Scientist: The target is a DUF2508 domain-containing protein from Paenibacillus, with this sequence: MFFWKNAGRAVEKRTQMQKELEEEQIYLEIEKAKAEWERAVRQFEEAQGEDEIDYAIYVLEAAERKYQIHLKRAKRAGMKKSAVMDRGMSV

The starting design is a 66-residue minibinder: MKIIERIATFIEADVLFLKNDMDKEEAIEFLEIYKEYLKTYFKKYGSPDELEEFEKIIDEAFKKLQ

In silico complex, binder last:
Amino acid sequence: MFFWKNAGRAVEKRTQMQKELEEEQIYLEIEKAKAEWERAVRQFEEAQGEDEIDYAIYVLEAAERKYQIHLKRAKRAGMKKSAVMDRGMSV
Amino acid sequence: MKIIERIATFIEADVLFLKNDMDKEEAIEFLEIYKEYLKTYFKKYGSPDELEEFEKIIDEAFKKLQ
């Protein structure tokens, strides 16, 4: 049976764990998005002619947008830039 | 639409995006990569006029990020 103090502590632990899981997911998504951008850059380097360069630009735009989305998530979560950069640069 | 116009649109939108939402140093890194590869593209597949126009577009983009 829940008591006043025990119920409050249990809620606080679950909330803290949810925050840590969200931050870890954000770090992973930033790393993934940077890798996708790097892959898109290699396709861009290999593009021959107008059709291929046009496609490569769409791919770069999508990769940049995904990266931005997760950087915004990190800002909203209060994550420090240095911690984000360390994990996002792990290629 | 001509590819140079596609590229101008991409760069212009990208600058607004990067300026508002990304660290300036990182945004410059992205534009440096695009400058290098698109110059190489236009030297290889484009005309001298297209290369010159691209160089103006990318230079203006860097100015807007400053």

How does it sit?

Colleague: Its first two helices lie against a mostly helical surface. The first covers the target's I57 and neighboring charged residues, while the second lays aromatic side chains near the target's W37, F44, I53 and Y67. All structures and binding effects here are model predictions, so experiments might show something different.

Scientist: Round one makes D14L, E29L and F30M in the binder. D14 sits near the like-charged target E64, E29 has no steady contact, and F30 rests on the target's W37, E64 and Y67. Is binding predicted to strengthen or weaken?

Colleague: To weaken, with no reliable pose. Losing the F30 ring may outweigh any relief from charge repulsion. We keep the start as the working design, meaning the best so far.

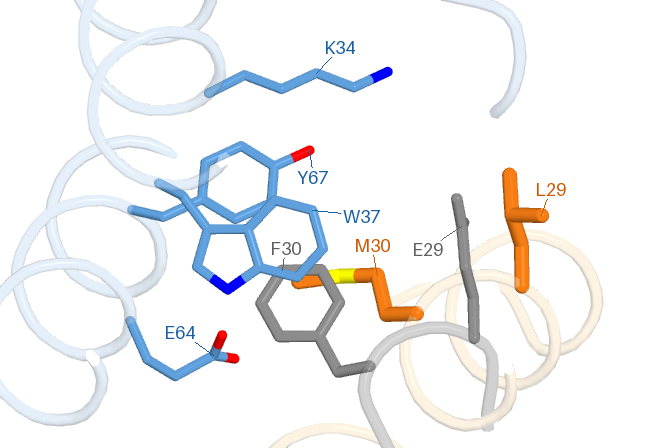
Binder F30M and E29L near target W37, E64 and Y67, with old side chains gray, new ones orange and target residues blue. In every panel, a dashed line is a polar contact in that particular model; the discussion ignores those that don't recur across predictions.

Scientist: Round two is F17A, F30L and Y41N. Besides F30's contacts, F17 lies against target R65 and Q68, and Y41 touches target G49 and I53 and hydrogen-bonds to the E50 backbone. Does this loosen the hold?

Colleague: Yes, the predicted hold is far weaker, and the binder's placement becomes uncertain. Removing three rings probably sacrifices too much contact surface.

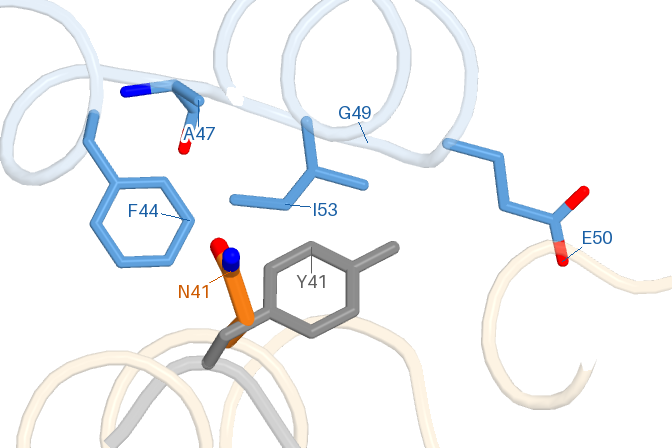
Y41N near target G49, E50 and I53, with the variant overlaid on the earlier pose.

Scientist: Round three tries F10A, D23Y and F30Q. F10 covers target I57 and E61, D23 forms a salt bridge with target K81, and F30 sits as before. Better, worse or the same?

Colleague: Much worse in the prediction, with no settled pose. Two hydrophobic contacts and a charge pair are disturbed together, and any could be responsible.

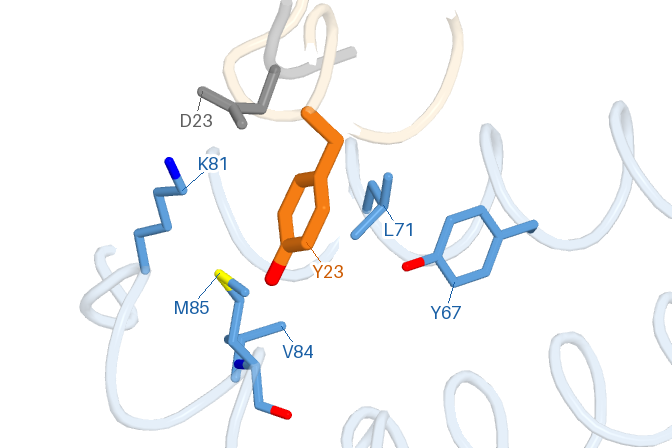
D23Y near target L71, K81 and M85, with the variant overlaid on the earlier pose.

Scientist: Round four brings R6M, D21Y and E26I. R6 bridges to target D54 and E61, D21 to target K72, and E26 hydrogen-bonds to target Y67. What happens to affinity?

Colleague: Predicted affinity drops sharply, and no clear arrangement emerges. Methionine can mimic arginine's greasy stem but not its charge, so lost salt bridges are a plausible cause.

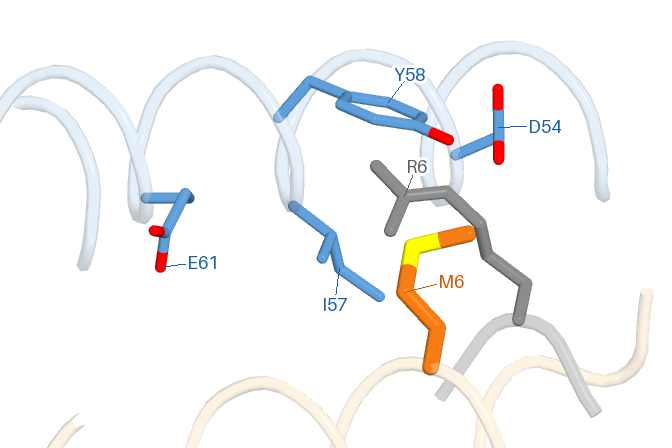
R6M beside target D54, I57, Y58 and E61.

Scientist: Round five combines E26I, Y41A and Y45D. E26 meets target Y67, Y41 covers target G49 and I53, and Y45 leans on target Q48. Sum up the consequence.

Colleague: Greatly reduced binding is predicted, without a dependable pose. Alanine likely leaves a gap, and aspartate brings negative charge toward an already acidic region.

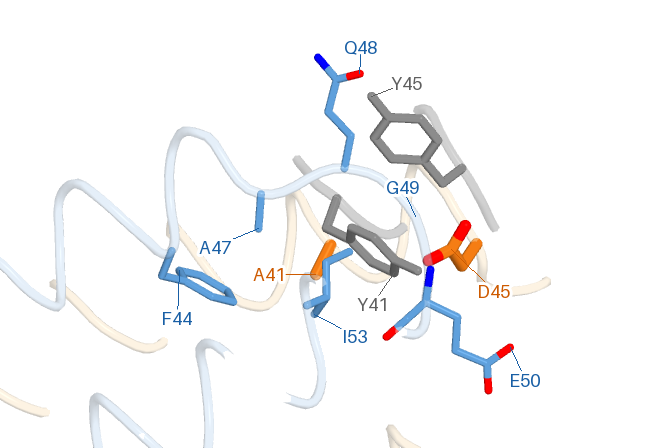
Y41A and Y45D near target Q48, G49, E50 and I53.

Scientist: Round six has M22I, D23A and I33S. M22 touches target Y67 and L71, D23 pairs with target K81, and I33 sits against target W37 and V41. What is the expected outcome?

Colleague: Probably much diminished binding, with the docking unresolved. Serine is a small, polar substitute on a hydrophobic patch, and alanine cannot pair with lysine. Both could contribute.

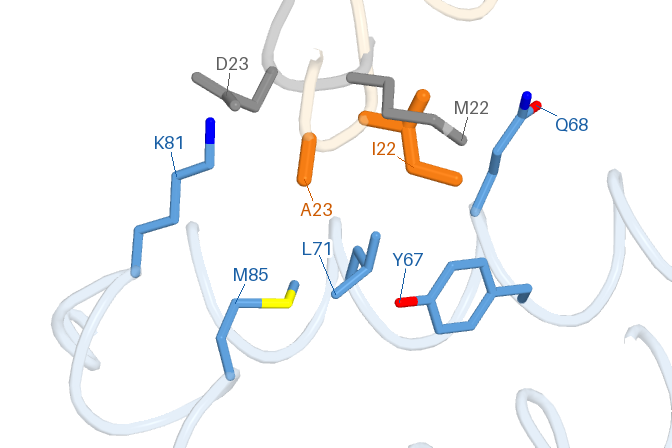
M22I and D23A near target Y67, L71 and K81.

Scientist: Round seven is I7F, F10E and E26R. I7 and F10 both contact target I57, and E26 bonds to target Y67. Stronger or weaker?

Colleague: Predicted to be far weaker, with no trustworthy pose. One likely problem is that glutamate replaces a ring right beside the target's negative E61.

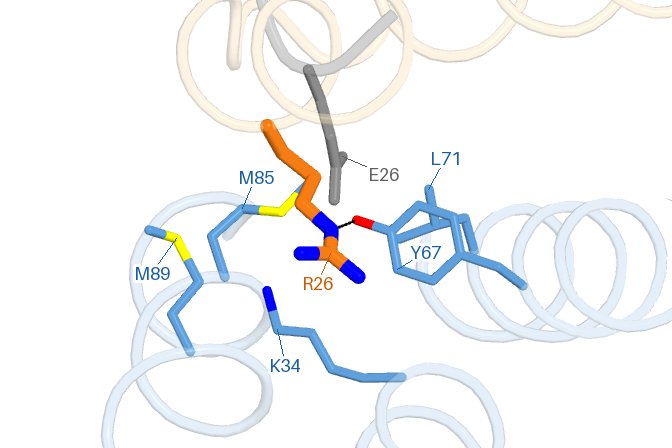
E26R near target K34, Y67 and L71.

Scientist: Round eight makes F10T, Y37H and L38Y. F10 covers target I57 and E61, the binder's Y37 lies along target V41, F44 and E45, and L38 meets target F44 and I53. Does the grip suffer?

Colleague: Yes, severely in the model, which cannot place the binder with confidence. Threonine and histidine offer less hydrophobic surface, while tyrosine may crowd the leucine's space.

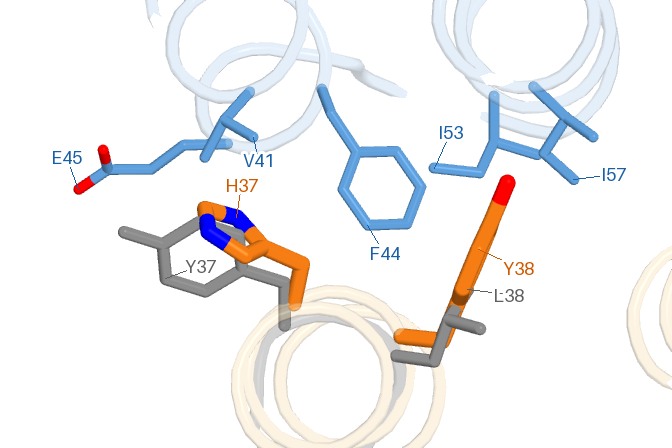
Y37H and L38Y near target V41, F44 and I53, with the variant overlaid on the earlier pose.

Scientist: Round nine uses I3Y, I33W and Y45W. I3 touches target E50, I53 and D54, I33 touches target W37 and V41, and Y45 touches target Q48. How does it compare with the working design?

Colleague: It is predicted to bind far worse, and its position is unclear. All three side chains grow, so crowding is possible.

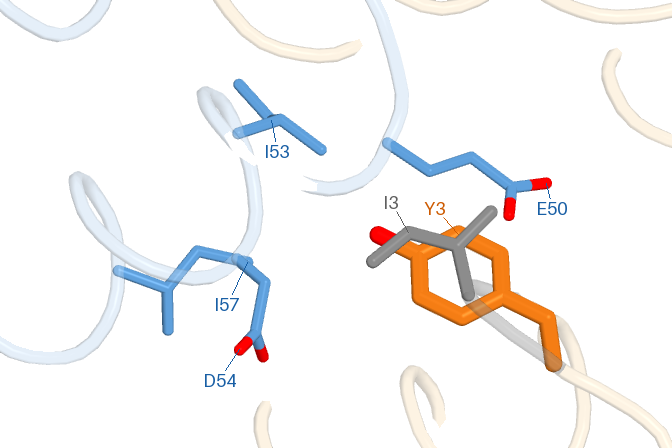
I3Y near target E50, I53 and D54, with the variant overlaid on the earlier pose.

Scientist: Round ten is K2R, A13S and Y41W. K2 and A13 have no steady target contact, while Y41 touches target G49 and I53 and bonds to the E50 backbone. What does this do to affinity?

Colleague: It raises predicted affinity, and all three mutations enter the working design. W41 spreads over target G49, E50 and I53 and hydrogen-bonds to the A47 backbone, while the binder's Y45 gains target G49. R2 and S13 make no steady contact, so tryptophan's broad ring and NH donor are the likeliest explanation, though that mutation is not isolated.

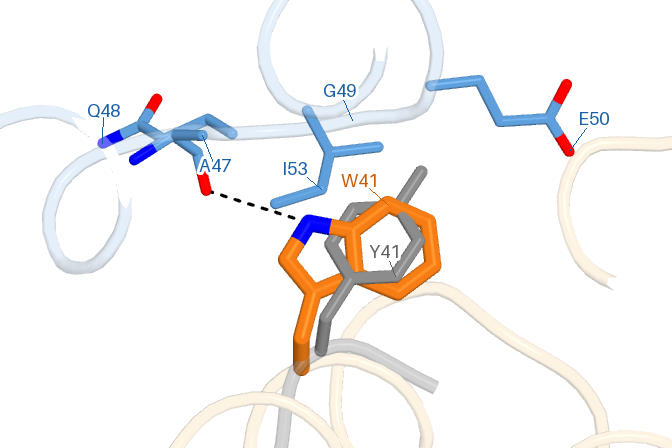
Y41W beside target A47, G49, E50 and I53.

Scientist: Round eleven tries F17D, D21F and E26D. F17 now rests on target E64 and Q68, D21 bonds to target Q68 and touches K72, and E26 engages target K34 and Y67. What is the overall effect?

Colleague: Strongly reduced binding is predicted, and the binder shifts. D17 only grazes target Q68, F21 touches target K72 but loses the hydrogen bond, and D26 scarcely reaches target K81. The binder's M22 also leaves target Y67. The aspartates seem unable to replace the old contacts.

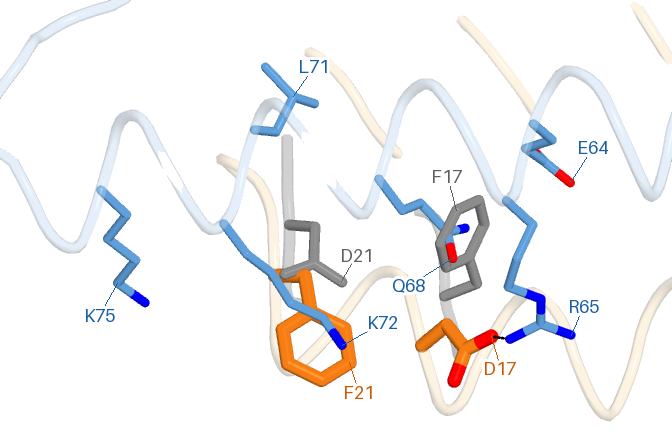
D21F and F17D near target E64, Q68 and K72.

Scientist: Round twelve makes M22Y, W41Y and Y45I. M22 contacts target Y67 and L71, W41 bonds to target A47 and covers I53, and Y45 touches target Q48 and G49. What should we expect?

Colleague: Probably a steep loss of binding, with no convincing pose. The starting design accommodates Y41, so that reversal alone seems an insufficient explanation. The other two may fit poorly.

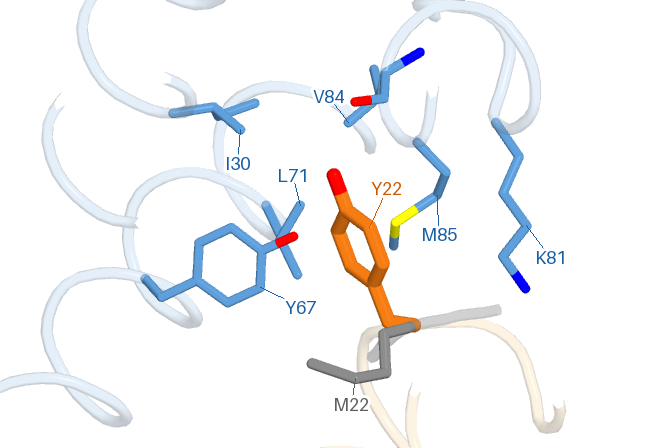
M22Y near target Y67, L71 and K81, with the variant overlaid on the earlier pose.

Scientist: Round thirteen is R6Q, F17V and E29A. R6 pairs with target D54 and E61, F17 lies on target E64 and Q68, and E29 has no steady partner. Does binding strengthen or weaken?

Colleague: It is predicted to weaken greatly, leaving the pose in doubt. Glutamine cannot form salt bridges, and valine probably falls short of the surface the ring covers.

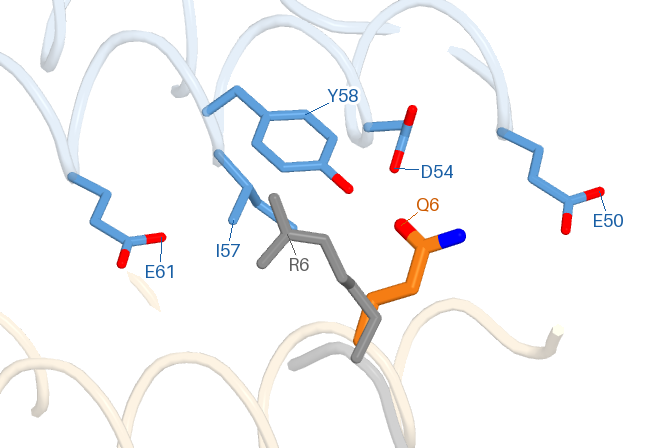
R6Q beside target D54, I57, Y58 and E61.

Scientist: Round fourteen brings I3H, D21T and W41M. I3 meets target E50, I53 and D54, D21 meets target Q68 and K72, and W41 bonds to target A47 and covers I53. Is the hold reduced?

Colleague: Yes, the modelled hold is much poorer, with no well-defined placement. Methionine lacks the ring and its donor, and histidine may suit target I53 less well than isoleucine does.

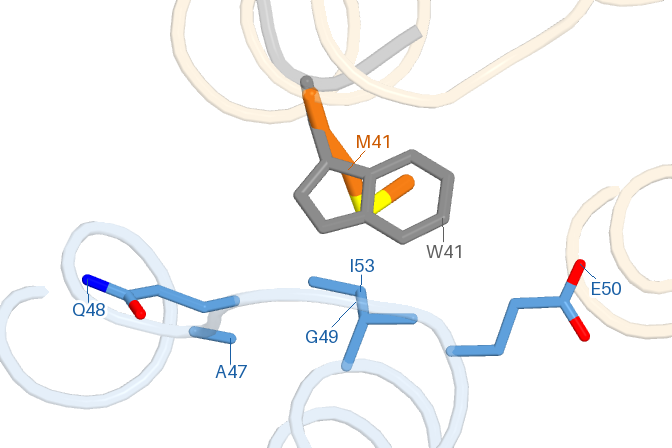
W41M near target A47, G49 and I53, with the variant overlaid on the earlier pose.

Scientist: Round fifteen has F10Y, E26T and Y34K. F10 covers target I57 and E61, E26 engages target K34 and Y67, and Y34 touches target L60 and hydrogen-bonds to W37 and E64. Better, worse or unchanged?

Colleague: Better, by prediction, and all three carry forward. The binder shifts. Y10 keeps its ring contacts, adds target L60 and hydrogen-bonds to target E64, with which the binder's new K34 forms a salt bridge. T26 bonds to target K81, as does the binder's E25 through a salt bridge. Some contacts go, including M22's with target Y67. Giving target E64 complementary partners plausibly helps, but no mutation earns sole credit.

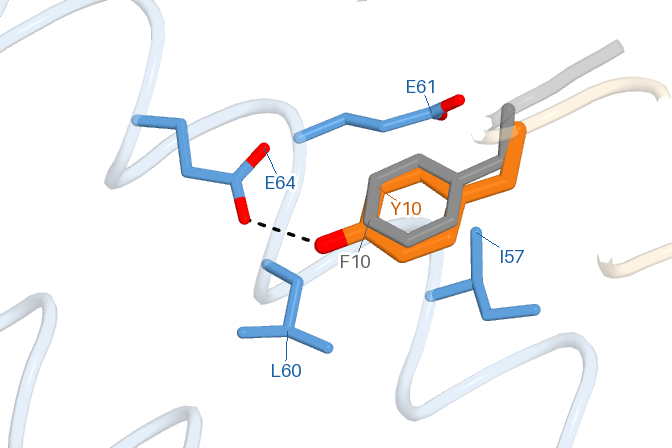
F10Y beside target I57, L60, E61 and E64.

Scientist: Round sixteen is Y10L, Y37E and W41F. The binder's Y10 and Y37 both touch target L60 and bond to E64, while W41 covers target F44 and I53 and bonds to the A47 backbone. Where does affinity go?

Colleague: Far down, in the prediction, and no reliable pose remains. Three hydrogen-bond donors disappear, and placing glutamate by target V41 and F44 probably adds to the cost.

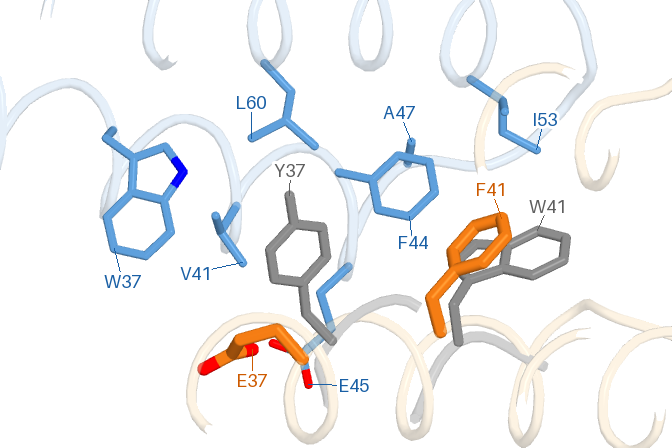
Y37E and W41F near target V41, F44, A47 and I53.

Scientist: Round seventeen makes D21N, M22L and Y45R. D21 now forms a salt bridge with target K72, M22 touches target Q68, and Y45 rests on target Q48. Summarise the consequence.

Colleague: Enhanced binding is predicted, so all three join the working design. N21 hydrogen-bonds to target K72, L22 nestles against target Q68, L71 and K72, and R45 bonds to the backbone of target E45 and A47. Along the first helix, I3 and I7 gain target I57 while Y10 loses it. Leucine's wider contact and arginine's reach to backbone oxygens may both help.

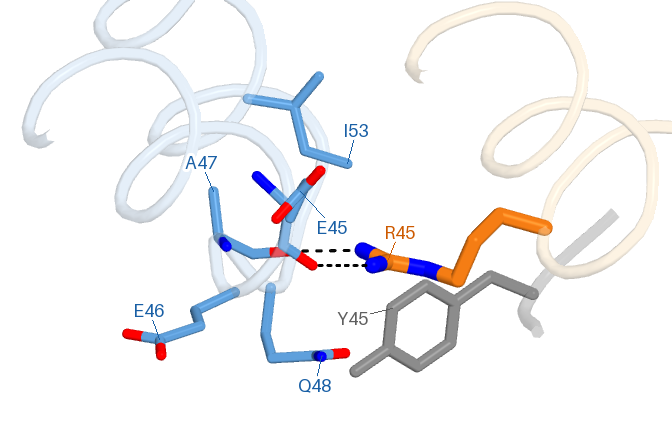
Y45R near target E45, A47 and Q48.

Scientist: Round eighteen tries R6W, D14E and L18I. R6 pairs with target D54 and E61, D14 bonds to target Q68 near the like-charged E64, and L18 leans on target Q68. What is the likely outcome?

Colleague: Much diminished binding is expected. W6 lies on target I53, D54 and I57 without salt bridges. E14 keeps target Q68 and gains a bridge to R65, but sits near both E61 and E64. I18 hardly reaches target Q68, and I3 and I7 lose target I57. The poorer charge match probably outweighs the gains.

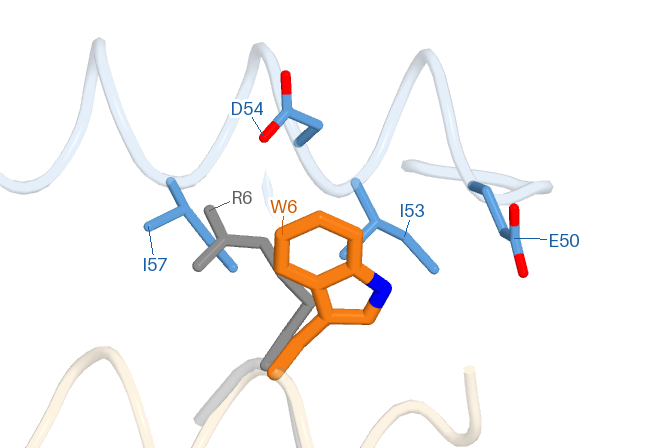
R6W near target I53, D54 and I57, with the old binder overlaid on the new pose.

Scientist: Round nineteen is R6N, D23G and R45Y. R6 bridges to target D54 and E61, D23 to target K81, and R45 bonds to the backbone of target E45 and A47. Stronger or weaker?

Colleague: Predicted to be weaker, so the working design stands. N6 keeps just a hydrogen bond to target D54, G23 only brushes target K75, and Y45 makes glancing contact with target E45 and Q48. The binder's E29 picks up target K81, apparently too little compensation.

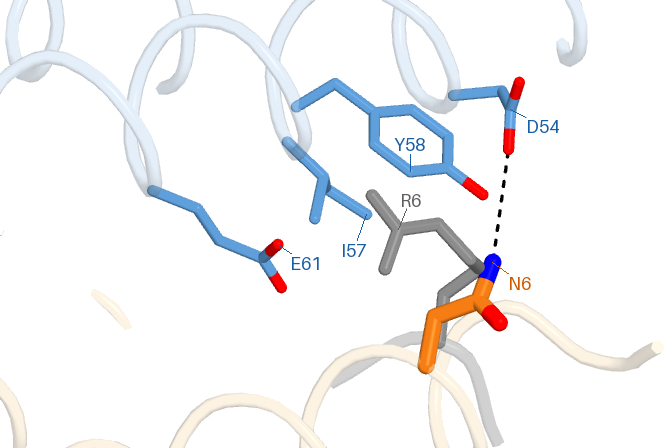
R6N beside target D54, I57, Y58 and E61.

Scientist: Which design comes out best overall?

Colleague: The one from round seventeen, carrying K2R, F10Y, A13S, D21N, M22L, E26T, Y34K, Y41W and Y45R. It has a confidently modelled interface and is predicted to bind far better than the start.

Its sequence is: MRIIERIATYIESDVLFLKNNLDKETAIEFLEIKKEYLKTWFKKRGSPDELEEFEKIIDEAFKKLQ

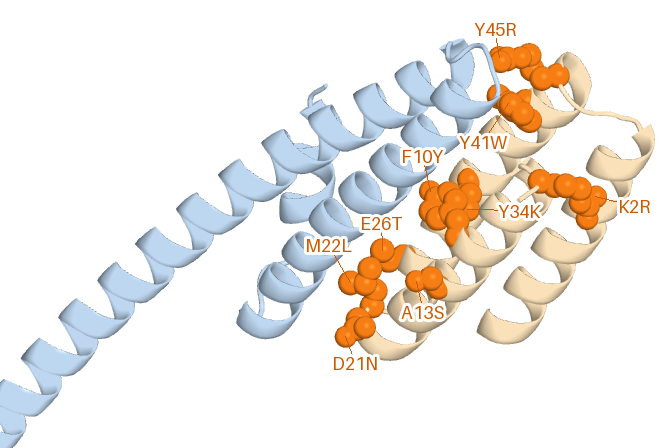
The final complex, with the target pale blue, the binder pale orange and side chains that differ from the start as orange spheres.

Scientist: So what does this target want from a binder?

Colleague: The predictions favor hydrophobic cover bordered by matched polar groups, though mutations always come in threes, so individual preferences are inferences. Rings carry much of the interface: Y10 on target L60 and E61, F17 on target R65, Q68 and I69, F30 on target W37 and Y67, and Y37 and W41 on target F44. The binder's I3, I7, L22, I33 and L38 supply aliphatic contacts around them.

Positive side chains suit the acidic stretch, with R6 facing target D54 and E61, and K34 facing target E64. R45 reaches the target's backbone. Target K81 takes the acidic D23 and E25 plus the hydroxyl of T26, while target K72 accepts the neutral N21.

The predictions argue against replacing R6 or D23, trading the rings at binder positions 10, 17, 30, 37 and 41 for smaller side chains, or bringing more negative charge toward target E61 and E64. Extra bulk is no general remedy either: the enlarged rings that carry forward, Y10 and W41, each arrive with a hydrogen bond to the target.